Scientist: The target is 5-formyltetrahydrofolate cyclo-ligase from Pseudomonadota, and the design is an 81-residue minibinder.

Target sequence: MTPVFDPREDLVQRRNGMRQKALKARLELRAGDRQELTRRLLFHLDAVIRELAPSSLGFCWPYRAEPDLRDWVADWLTQGEERVAALPVVVEKDTAMHFRRWVPGAPMVPDRHGIPHPLDAVEVQPEVVLVPLNAFDAAGYRLGYGGGYFDRTLVQMRTIAIGVGFELGRVDSVLPQPHDRPMNWIVTEAGAARAA

Starting design: MTEVEEFLAELAENLREMYEENGTAESKQQFENAEKMFELYKSGKLDPEYTKKIDEAHEKIDDDLEFGEVLLEKIHAYFNQ

How does the binder sit?

Colleague: All the structures and binding effects here are computed predictions, not laboratory measurements. Along the binder's first helix, Phe7 and Glu10 meet target Arg64, Glu17 pairs with target Arg70, and Asn14, Leu15, Met18, Glu21 and Asn22 line the target's stretch from Gly105 to Pro116. From the fourth helix, Asp64, Leu65 and Glu69 reach target loops bearing Tyr63, Arg112, His113 and Tyr145.

Scientist: What does E6G do in the first helix?

Colleague: It is predicted to leave binding about the same, so the starting design stays. Binder Glu6 only grazes target Leu27 and Arg64, and glycine still grazes Arg64. There seems to be little contact to lose.

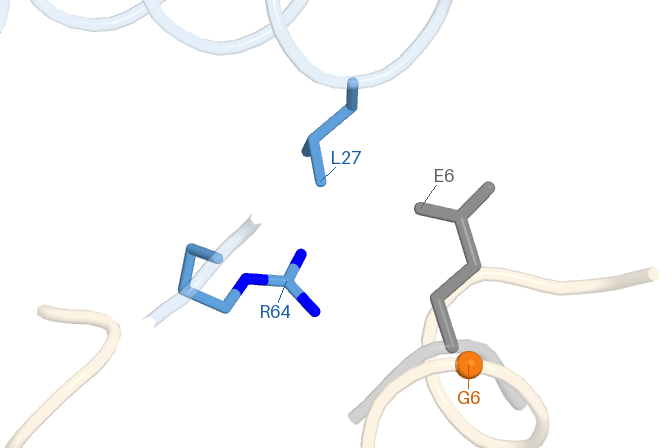
Close-up of E6G, with the old side chain gray, the new residue orange, and target Leu27 and Arg64 blue. Here and below, any dashes link polar atoms that lie close in one sampled model; the text counts only contacts that most of the models share.

Scientist: And N22Q, at the far end of that helix?

Colleague: That change is predicted to diminish binding. Binder Asn22 rests against target Pro107 and hydrogen-bonds to the backbone of Met108. Glutamine carries the same amide one carbon farther out, which may spoil that bond, but the variant has no reliable placement in which to check.

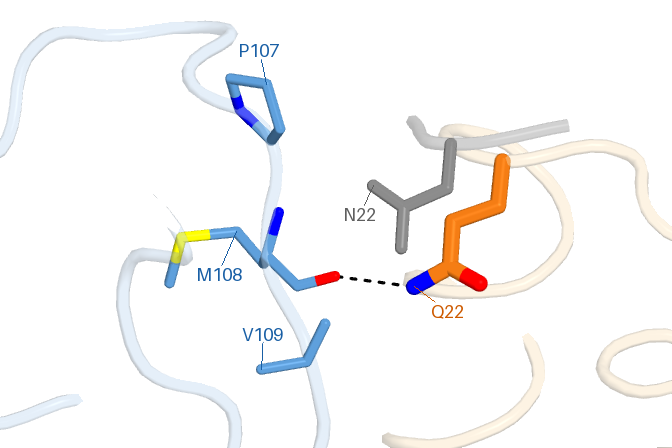
Close-up of N22Q with target Pro107, Met108 and Val109.

Scientist: What about F7N?

Colleague: Predicted binding diminishes, and the binder's position becomes uncertain. Its Phe7 lies against target Arg64, and an aromatic ring offers arginine a broad face that a small amide probably cannot replace.

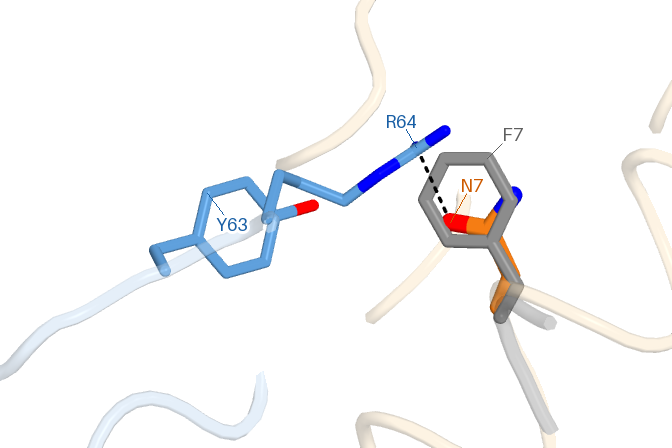
Close-up of F7N with target Tyr63 and Arg64.

Scientist: How does N14Y fare?

Colleague: It is expected to diminish binding. Binder Asn14 sits against target Pro116. Tyrosine often stacks well on proline, but this variant yields no dependable complex, so I can only infer that the ring is too bulky here.

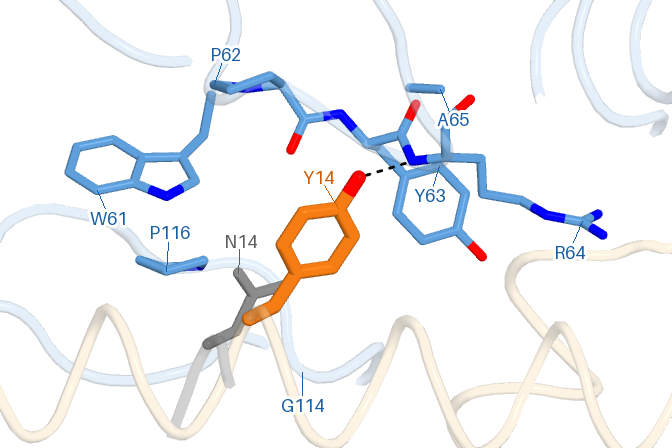
Close-up of N14Y with target residues including Trp61, Tyr63 and Pro116.

Scientist: What happens with L65G in the fourth helix?

Colleague: The prediction is diminished binding. Binder Leu65 nestles among target Tyr63, His113, Tyr145 and Tyr149, whereas the glycine variant cannot be placed reliably. Removing the side chain presumably leaves those rings without their hydrophobic partner, and may loosen the helix too.

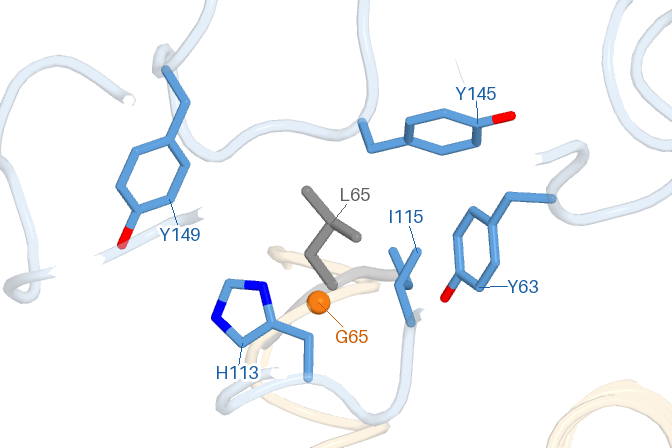
Close-up of L65G with target Tyr63, His113, Ile115, Tyr145 and Tyr149.

Scientist: And L72M, farther along?

Colleague: This is predicted to boost binding, and the variant becomes the best design so far. Binder Leu72 only brushes target Asp111, Arg112 and Gly114, while methionine settles against Pro110 and Gly114. Binder Leu11 also gains contact with target Gly114. A longer, unbranched side chain probably reaches the surface that glycine leaves open.

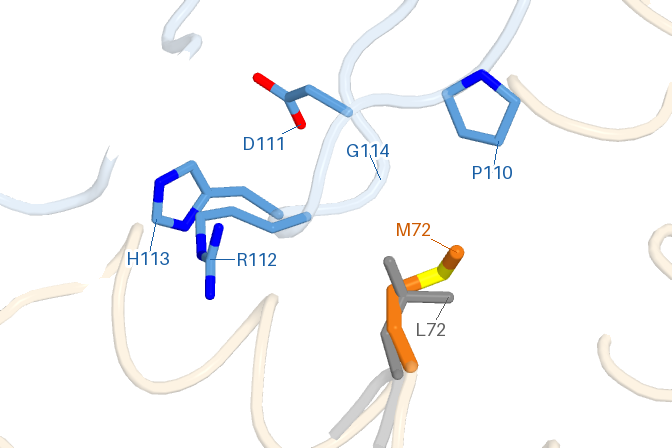
Close-up of L72M with target Pro110 through Gly114.

Scientist: With Met72 in place, what does Q30E do?

Colleague: Predicted binding holds about level, so the change is not kept. Glutamine and glutamate at this position in the binder's second helix both merely skim target Pro110, and the new charge has no evident partner.

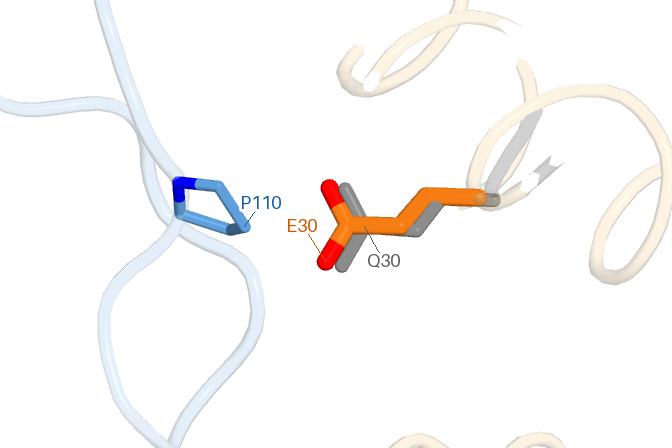
Close-up of Q30E with target Pro110.

Scientist: How about L65N?

Colleague: It is predicted to diminish binding sharply against the best design so far. There, binder Leu65 touches the target's aromatic cluster, and its backbone hydrogen-bonds to target His113. With asparagine, no trustworthy arrangement emerges. Since asparagine is near leucine in size but polar, this and the glycine variant suggest a need for nonpolar bulk.

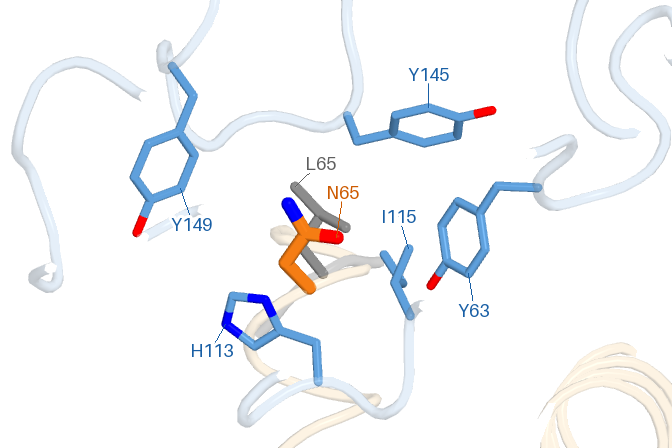
Close-up of L65N with target Tyr63, His113, Ile115, Tyr145 and Tyr149.

Scientist: And next door, D64F?

Colleague: Binding is predicted to diminish. Binder Asp64 forms a salt bridge with target Arg64, touches Tyr145 and hydrogen-bonds through its backbone to Tyr63. Phenylalanine instead lies against target Gln20, Leu23 and Tyr145, with a backbone-to-backbone hydrogen bond to Tyr145. Binder Glu6 picks up a salt bridge with target Arg64, but binder Leu65 loses target Tyr145. The new contacts apparently do not repay the lost ones.

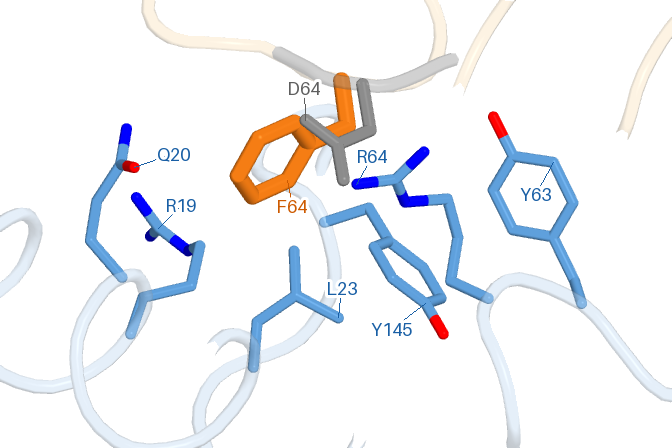
Close-up of D64F with target residues including Gln20, Leu23, Tyr63, Arg64 and Tyr145.

Scientist: What does P48E do in the third helix?

Colleague: It makes no appreciable difference to predicted binding and is set aside. Neither proline nor glutamate keeps up any contact with the target from there.

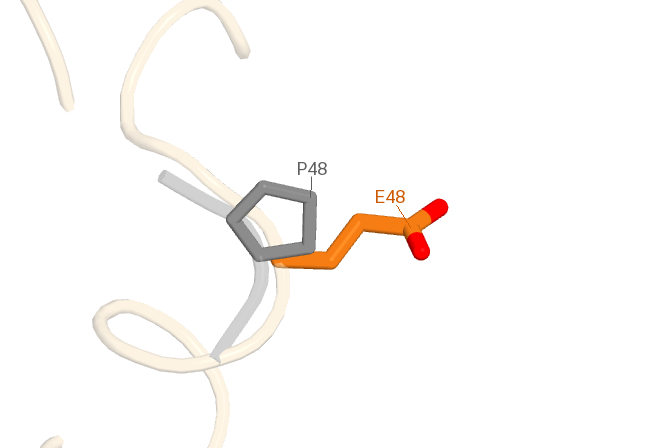
Close-up of P48E, with no target residue near enough to be drawn.

Scientist: What about F7D, beside target Arg64?

Colleague: Aspartate is predicted to diminish binding. One might expect a salt bridge, but the ring's contact with Arg64 is removed and the binder finds no convincing position. As with asparagine, a short polar side chain seems a poor substitute for an aromatic face, even with a complementary charge.

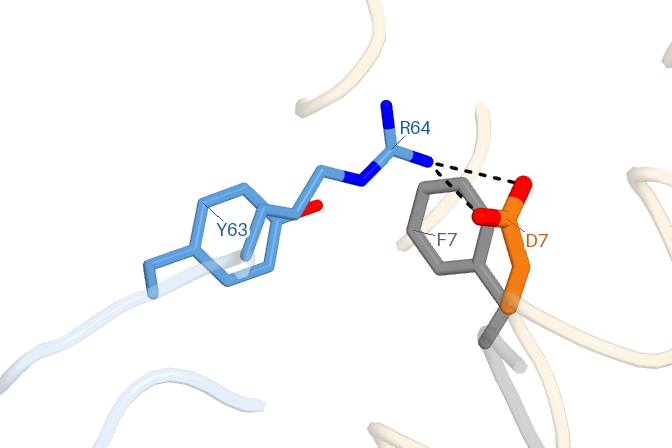
Close-up of F7D with target Tyr63 and Arg64.

Scientist: How does M18Y turn out?

Colleague: It is predicted to diminish binding greatly. Binder Met18 fits against target Met108, Val109, Pro110 and Pro116, a hydrophobic patch on the strands. The tyrosine variant has no reliable fit, perhaps because its rigid ring and hydroxyl cannot be accommodated there.

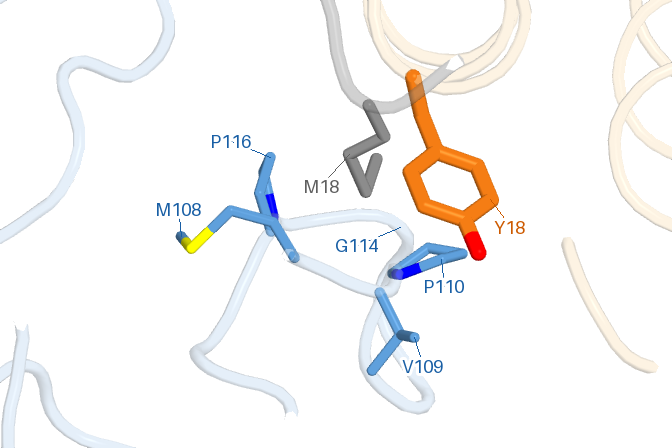
Close-up of M18Y with target Met108, Val109, Pro110, Gly114 and Pro116.

Scientist: And M18V?

Colleague: Valine is predicted to boost binding greatly, and it joins Met72 in the best design so far. It touches the same target residues as methionine. Elsewhere, binder Glu17 gains contact with target Trp61, binder Glu21 with target Met108, and binder Asp62 with target Asn16. A compact hydrophobic side chain may let the helix seat more closely, which would also fit the tyrosine result.

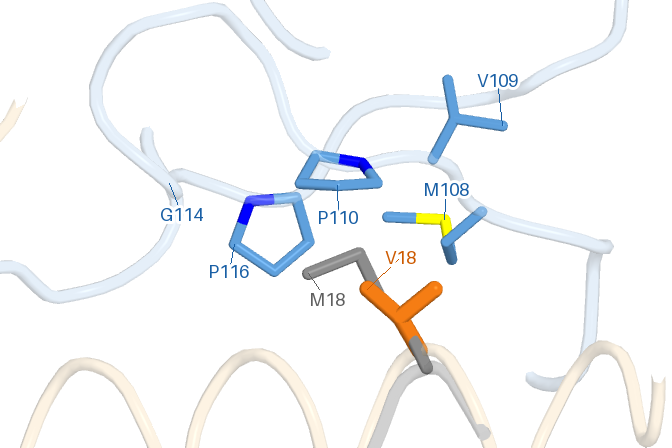
Close-up of M18V with target Met108, Val109, Pro110, Gly114 and Pro116.

Scientist: On that background, what does N22M do?

Colleague: Predicted binding is essentially unchanged, so binder Asn22 stays. Methionine gives up the hydrogen bond to the backbone of target Met108 and leans on Pro107, Met108 and Leu119. Binder Asp63 also swaps its packing against target Gly146 for a hydrogen bond to that residue's backbone. Nonpolar contact may offset the lost bond in a way glutamine cannot, though those variants have different backgrounds.

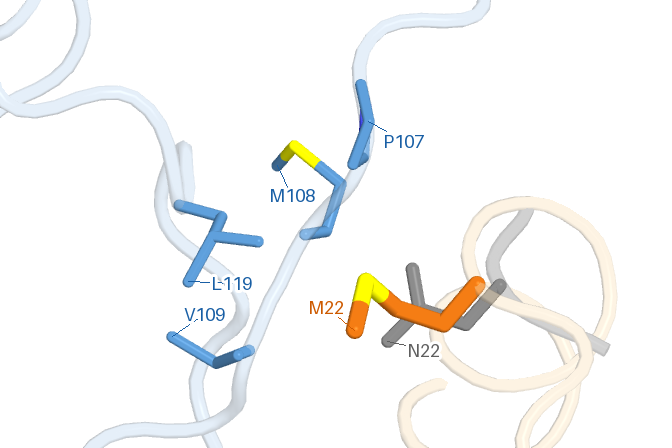
Close-up of N22M with target Pro107, Met108, Val109 and Leu119.

Scientist: What about E21S?

Colleague: A large boost in binding is predicted, and the change is kept. Binder Glu21 lies against target Gly105 and Met108, while serine contacts Pro107 and Met108 and hydrogen-bonds to the Met108 backbone. Its short reach probably suits a strand backbone lying close to the helix.

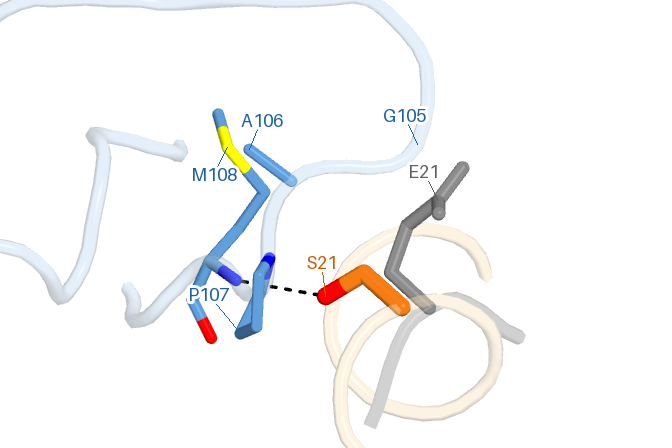
Close-up of E21S with target Gly105, Ala106, Pro107 and Met108.

Scientist: Which design is best overall?

Colleague: The one carrying L72M+M18V+E21S. Its interface is modelled with confidence, and it is predicted to bind far better than the start.

Final design: MTEVEEFLAELAENLREVYESNGTAESKQQFENAEKMFELYKSGKLDPEYTKKIDEAHEKIDDDLEFGEVLMEKIHAYFNQ

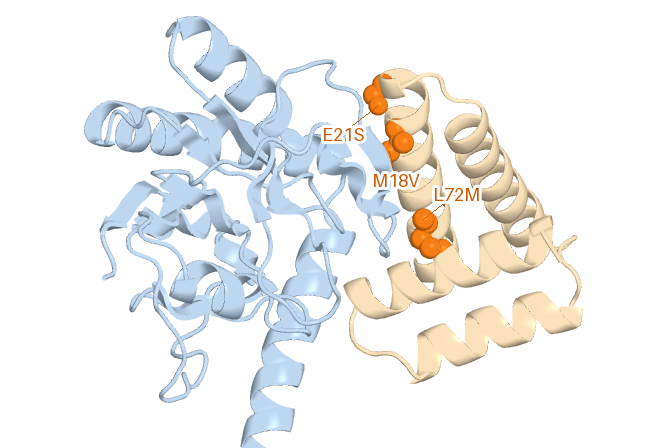
The whole final complex, with the target pale blue, the binder pale orange, and side chains that differ from the start as orange spheres.

Scientist: So what does this target want from a binder?

Colleague: Along the target's strands, the predictions favor compact side chains: valine at binder position 18 for the hydrophobic patch, serine at 21 for the Met108 backbone, and asparagine at 14, which in the final design touches target Pro116 and hydrogen-bonds to Trp61. Binder position 22 accepts asparagine or methionine, and 72 favors methionine's reach toward target Gly114.

At the target's loops, they favor an aromatic ring at binder position 7 and aspartate at 64, both meeting target Arg64, with leucine at 65 among the aromatic rings. Binder Glu10, Glu17 and Glu69 add salt bridges to target Arg64, Arg70, and the Lys93 and Arg112 pair respectively, though no variant tests them. The changes at binder positions 6, 30 and 48 matter little.

The predictions argue against tyrosine at 14 or 18, phenylalanine at 64, glutamine at 22, short polar side chains at 7, and glycine or asparagine at 65.